# Reading a nanobody interface, edit by edit

The target is a helix-turn-helix DNA binding domain protein.

Target sequence: MSELVCQICDKQRNSLVNYKSRLNPDMEFMACSPCASGEIEPRWLVILMARSGTDVSRWVENRLYYGDDITSDHLN

Starting nanobody, numbered sequentially along its chain: EVQLVESGGGLVQPGGSLTLSCAASGFTFDTLKDAWYRQAPGKKRELVAGIYFNGEIRYDDSVKGRFTISRDNAKNSVYLQMNSLRAEDTAVYYCARTESLSRGLIDIVWGQGTLVTVSS

All structures and binding outcomes here are computational estimates, not measurements.

## CDR3 and the CDR2 contact with target R43

The first mutant carries L105N and I108V in the binder's CDR3, and it scores level with the starting design. L105 rests against target E28, whereas N105 has no stable partner. V108 keeps the contact with target Q7. Elsewhere, binder I106 lets go of Q7 and binder N54 meets target R51, so gains and losses may cancel. The starting design remains the template, meaning the best design so far and the one that receives the next edits.

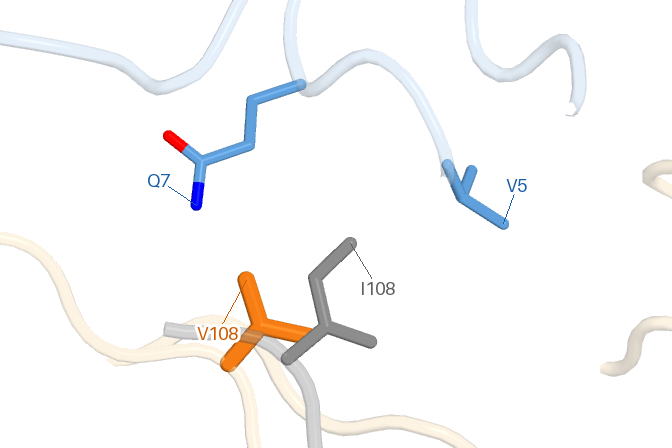
The I108V edit near target V5 and Q7, with the old side chain in gray, the new one in orange and target residues in blue. Throughout, dashed lines are the polar contacts of just the one model drawn; the text follows the consensus of the predictions, so the two can differ.

With E56F and I57L in CDR2, predicted affinity is lower. In the template, E56 forms a salt bridge with target R43, while I57 has no consistent contact. The mutant cannot be placed reliably on the target, so its new contacts are unknown. Losing the charge pair is a plausible cause, although the edits are not separated here.

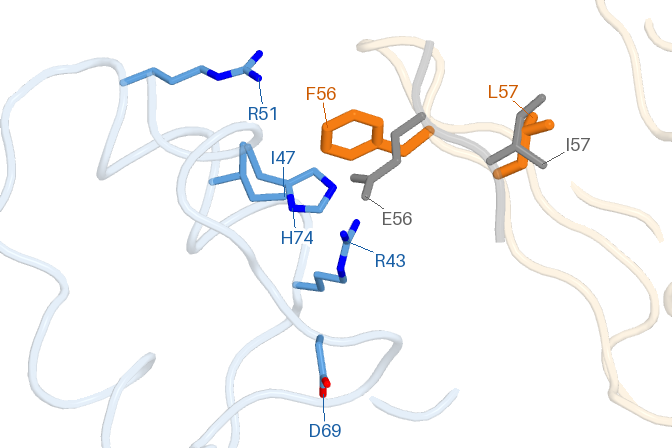
Binder edits E56F and I57L, with target R43, I47 and H74.

G104V and I106M, back in CDR3, give a mutant that scores below the template. G104 shares a backbone-to-backbone hydrogen bond with target E28, which lies in a strand. I106 makes a backbone hydrogen bond to target Q7 and nestles against Q7, F29 and W44. No dependable binding geometry emerges for the mutant, and either edit could disturb this close fit.

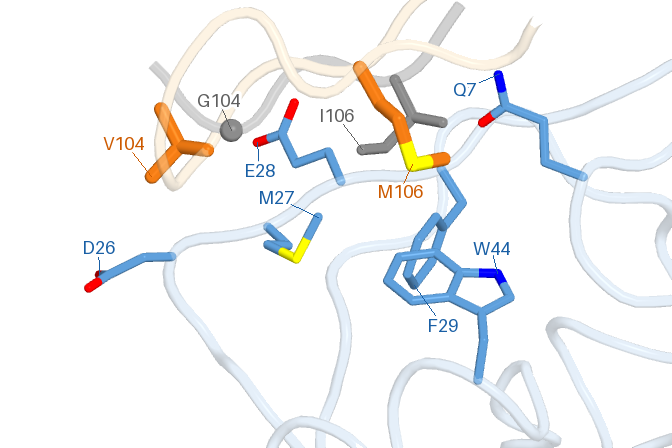
Binder edits G104V and I106M, with target Q7, E28, F29 and W44.

The single edit L105R improves the modelled interface. Leucine lies against target E28, whereas arginine only grazes it, so direct contact does not explain the gain. A positive side chain may simply suit the surroundings of an acidic residue, though no salt bridge appears. This mutant becomes the template.

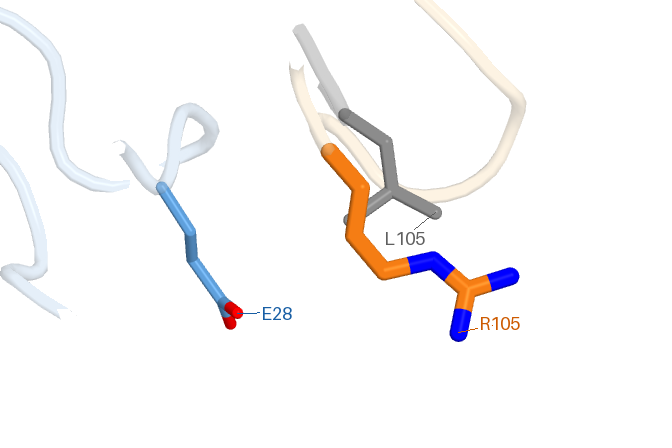
Binder edit L105R beside target E28.

Next come R105Y and I106L together, and predicted affinity is higher. Y105 both leans on target E28 and hydrogen-bonds to it, a combination that tyrosine's ring and hydroxyl allow. L106 keeps isoleucine's contacts with target Q7 and F29 and adds M27, while giving up a backbone hydrogen bond with E28. In CDR2, binder R58 gains a salt bridge with target D10, along with packing and a hydrogen bond to target Y66. Neither edit can be credited alone, and both pass into the template.

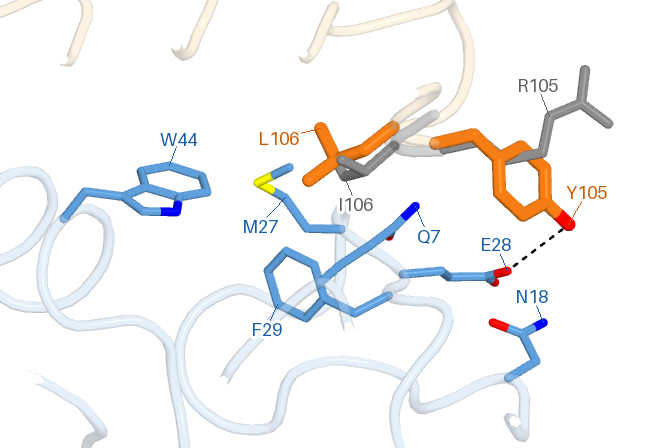
Binder edits R105Y and I106L, with target Q7, M27, E28 and F29.

G104R makes the modelled interface deteriorate sharply. The template's glycine pairs its backbone with that of target E28, and the mutant has no trustworthy placement. Glycine needs little room and adopts backbone angles that other residues find difficult, either of which may permit this pairing. A nearby acid is evidently not enough to make arginine welcome.

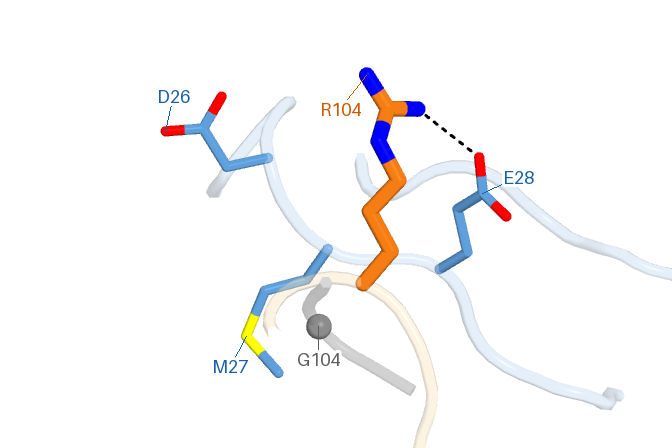
Binder edit G104R, with target D26, M27 and E28.

## Around target D10, R43 and W44

The mutant combining R58K in CDR2 with D107Y in CDR3 scores far below the template. R58 engages target D10 and Y66, while D107 only brushes target Q7. Lysine keeps the charge but lacks arginine's flat, branched set of hydrogen-bond donors, which may matter here. The mutant's binding mode is unresolved, however, and the new tyrosine could also be responsible.

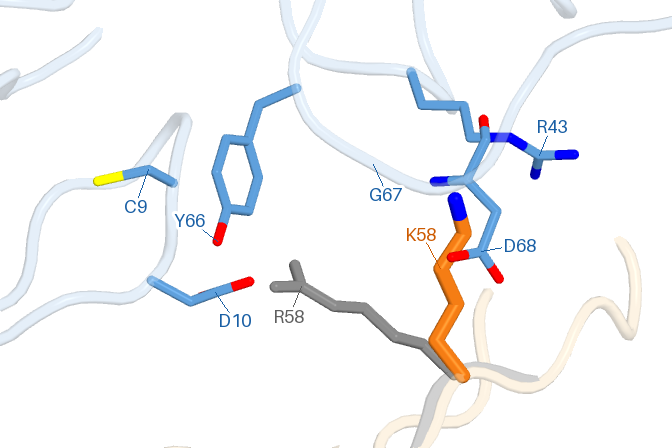
Binder edit R58K near target D10 and Y66, with the mutant laid onto the template's pose.

Predicted affinity is much lower with L32R in CDR1. L32 sits against W44, a tryptophan in a target helix, and the arginine mutant finds no convincing fit. Arginine can stack on tryptophan in other settings, but this spot seems to call for a compact nonpolar side chain.

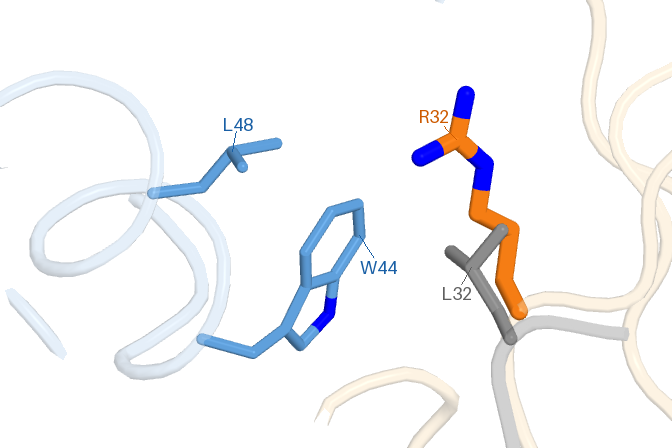
Binder edit L32R, with target W44 and L48.

When K33R in CDR1 is paired with F53L in CDR2, the modelled interface deteriorates severely. In the template, K33 forms a salt bridge with target D10 and F53 presses against target L48. Both edits look conservative, keeping charge in one case and hydrophobicity in the other, yet the resulting complex is too uncertain to interpret. Shape may matter at either position.

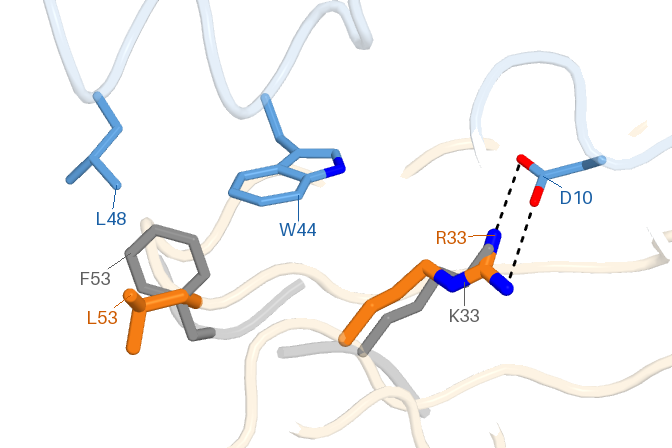
Binder edits K33R and F53L, with target D10, W44 and L48.

E56F now appears on its own, and it scores far below the template. The mutant has no reliable bound arrangement, but phenylalanine plainly cannot reproduce glutamate's salt bridge with target R43. This edit is harmful without I57L, which supports the idea that the charge pair helps hold CDR2 against the target helix.

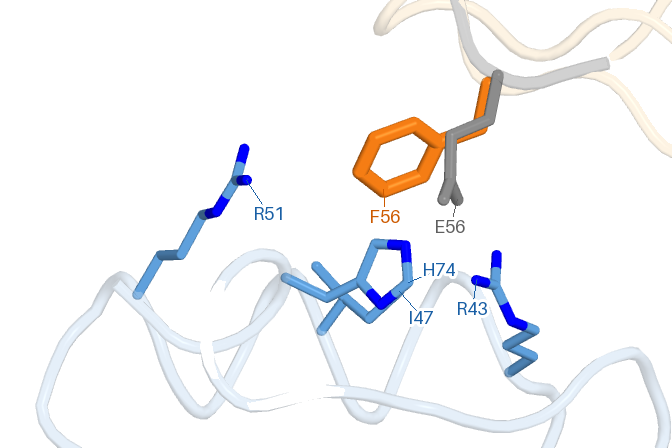
Binder edit E56F, with target R43, I47, R51 and H74.

## CDR3 along target Q7 and E28

With G104Y and Y105L, predicted affinity is far lower. Both original residues engage target E28, G104 through its backbone and Y105 through packing and a hydrogen bond. Where the mutant would sit is unclear. Leucine at 105 was compatible with the starting interface, so suspicion falls more on replacing the glycine, although this pair cannot prove it.

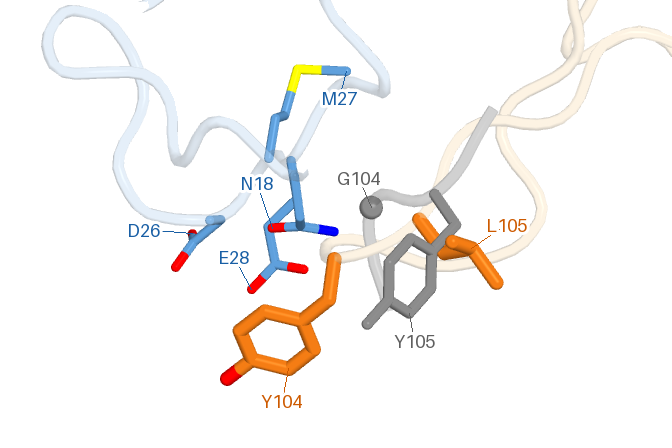
Binder edits G104Y and Y105L, with target D26, M27 and E28.

Combining K33R with the CDR3 edit I108Y yields a mutant that scores far below the template. I108 makes only glancing contact with target V5, whereas K33 holds the salt bridge to target D10. No credible complex is available to inspect. Both K33R mutants fare badly, hinting that lysine fits D10 better, but each has another edit, and here the bulky tyrosine may be hard to accommodate.

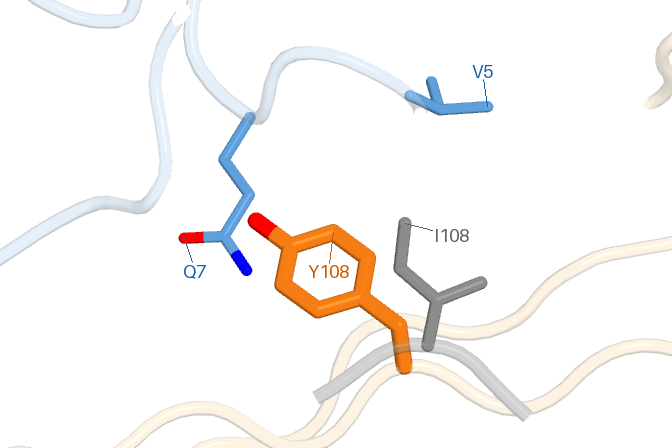
Binder edit I108Y, with target V5 and Q7.

Under L106M alone, the modelled interface deteriorates greatly. Methionine retains leucine's backbone hydrogen bond to target Q7 and its packing against Q7, M27 and F29. The visible loss is elsewhere, in the hydrogen bond from binder R58 to target Y66. These contacts do not readily explain so large a drop, though the flexible methionine may fill the space less snugly than a branched side chain.

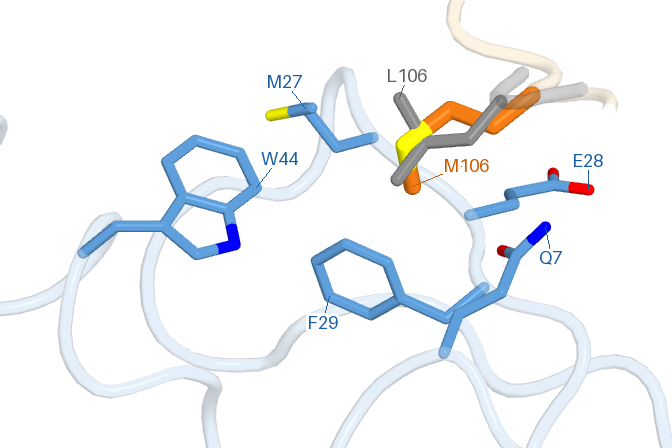
Binder edit L106M, with target Q7, M27 and F29.

G104H with Y105N leaves predicted affinity much lower. These edits again replace residues that hydrogen-bond to target E28, and the mutant's position on the target is undetermined. Asparagine at 105 was tolerated in the first mutant, albeit in a different setting, so the side chain added at 104 is the likelier problem.

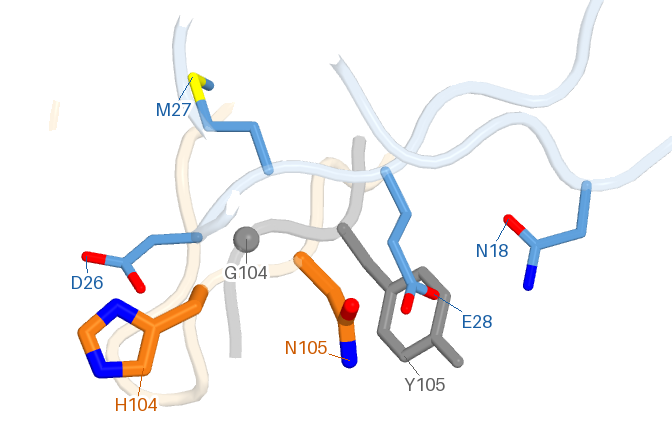
Binder edits G104H and Y105N, with target N18, D26, M27 and E28.

## The target's W44 helix and E28 strand

The mutant with L32I and Y105R scores above the template. I32 preserves leucine's nonpolar contact with target W44, and R105 lies against target E28 without tyrosine's hydrogen bond. Binder I108 now settles onto target V5, while L106 loses target M27. The contacts offer no clear account of the gain, and both edits are carried forward. Notice that each swap between arginine and tyrosine at 105 comes with a partner edit, so the two residues cannot be ranked directly.

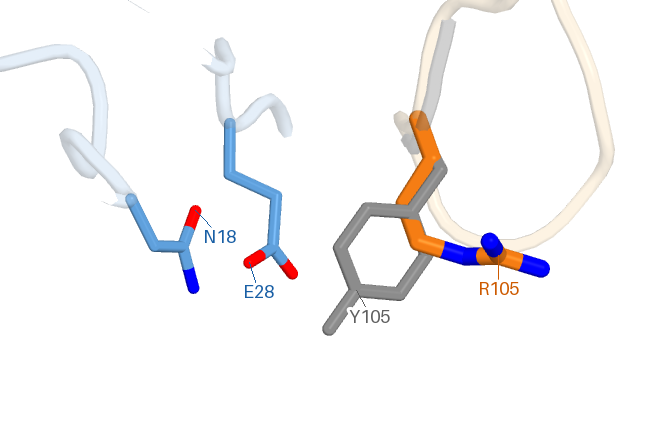
Binder edit Y105R, with target N18 and E28.

After R103N and G104F in CDR3, the modelled interface deteriorates. R103 only skims target D26 and E28, and N103 makes no lasting contact. F104 rests on target M27, but glycine's backbone hydrogen bond with E28 is gone. The new hydrophobic contact apparently fails to repay that loss, though removing a positive charge near the target's acids may contribute too.

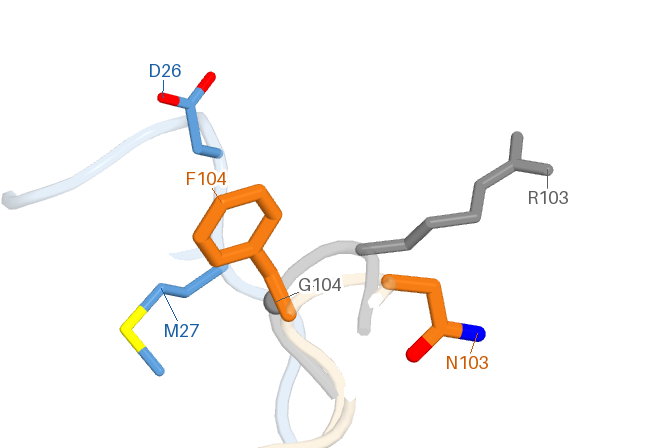
Binder edits R103N and G104F, with target D26 and M27.

K33A together with F53Y scores far below the template. Alanine cannot maintain the salt bridge to target D10, and tyrosine adds a polar hydroxyl to a ring that lies against target W44 and L48. Either could be costly, and the predicted complex is too doubtful to tell them apart.

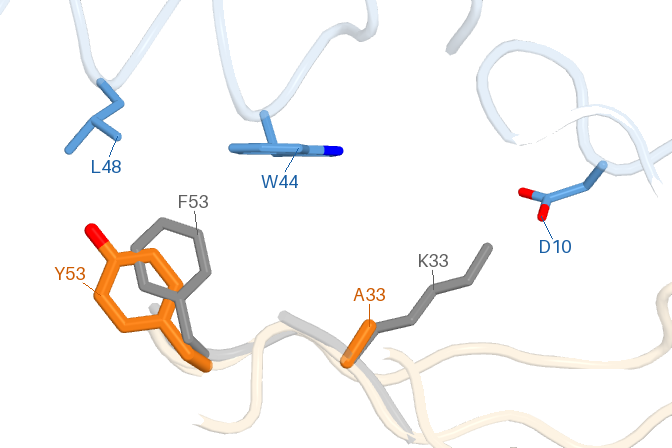
Binder edits K33A and F53Y near target D10, W44 and L48, with the mutant laid onto the template's pose.

For F53N alone, predicted affinity is lower. Phenylalanine covers target W44 and L48, whereas the small, polar asparagine keeps no regular contact with the target. Because the edit is isolated, it is good evidence that this hydrophobic packing contributes to the modelled interface.

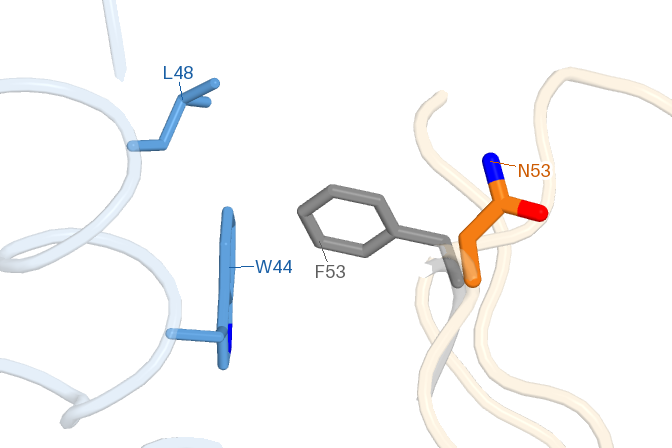
Binder edit F53N, with target W44 and L48.

## The interface as a whole

The best design differs from the start by L32I, L105R and I106L. It scores far above the starting nanobody, and its interface is predicted with moderate confidence.

Final sequence: EVQLVESGGGLVQPGGSLTLSCAASGFTFDTIKDAWYRQAPGKKRELVAGIYFNGEIRYDDSVKGRFTISRDNAKNSVYLQMNSLRAEDTAVYYCARTESLSRGRLDIVWGQGTLVTVSS

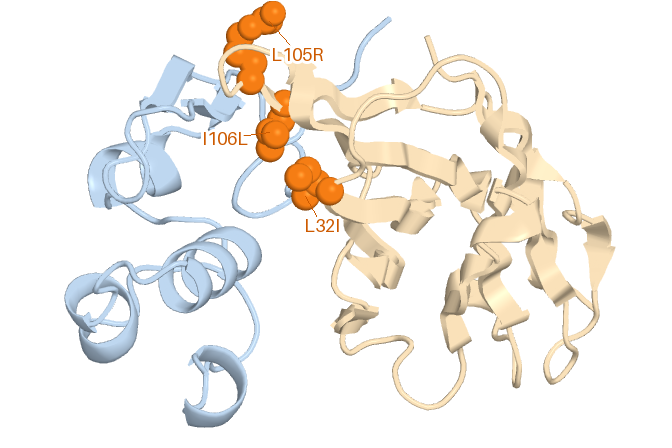
The whole final complex, with the target in pale blue, the binder in pale orange and the side chains that differ from the start as orange spheres.

The predictions favor a binder that meets target W44 and L48 with nonpolar and aromatic side chains: I32 and Y52 against W44, and F53 against both. They also favor complementary charges, with binder K33 paired to target D10 and binder E56 to target R43, and arginine retained at 58 against target Y66.

In CDR3, they favor glycine at 104 for backbone pairing with target E28, arginine over leucine at 105, with tyrosine also accommodated, and a branched aliphatic residue such as leucine at 106 against target Q7 and F29. Binder I108 and framework W110 cover target V5. Other framework residues take part but are never edited: Y37 and L47 meet target D10, K44 and R45 meet target Q12, and R45 forms a salt bridge with target E3.

The predictions argue against enlarging binder position 104, or placing arginine at 32, phenylalanine at 56, asparagine at 53 or methionine at 106. They also suggest caution over exchanging lysine and arginine at 33 and 58, although that evidence comes only from paired edits.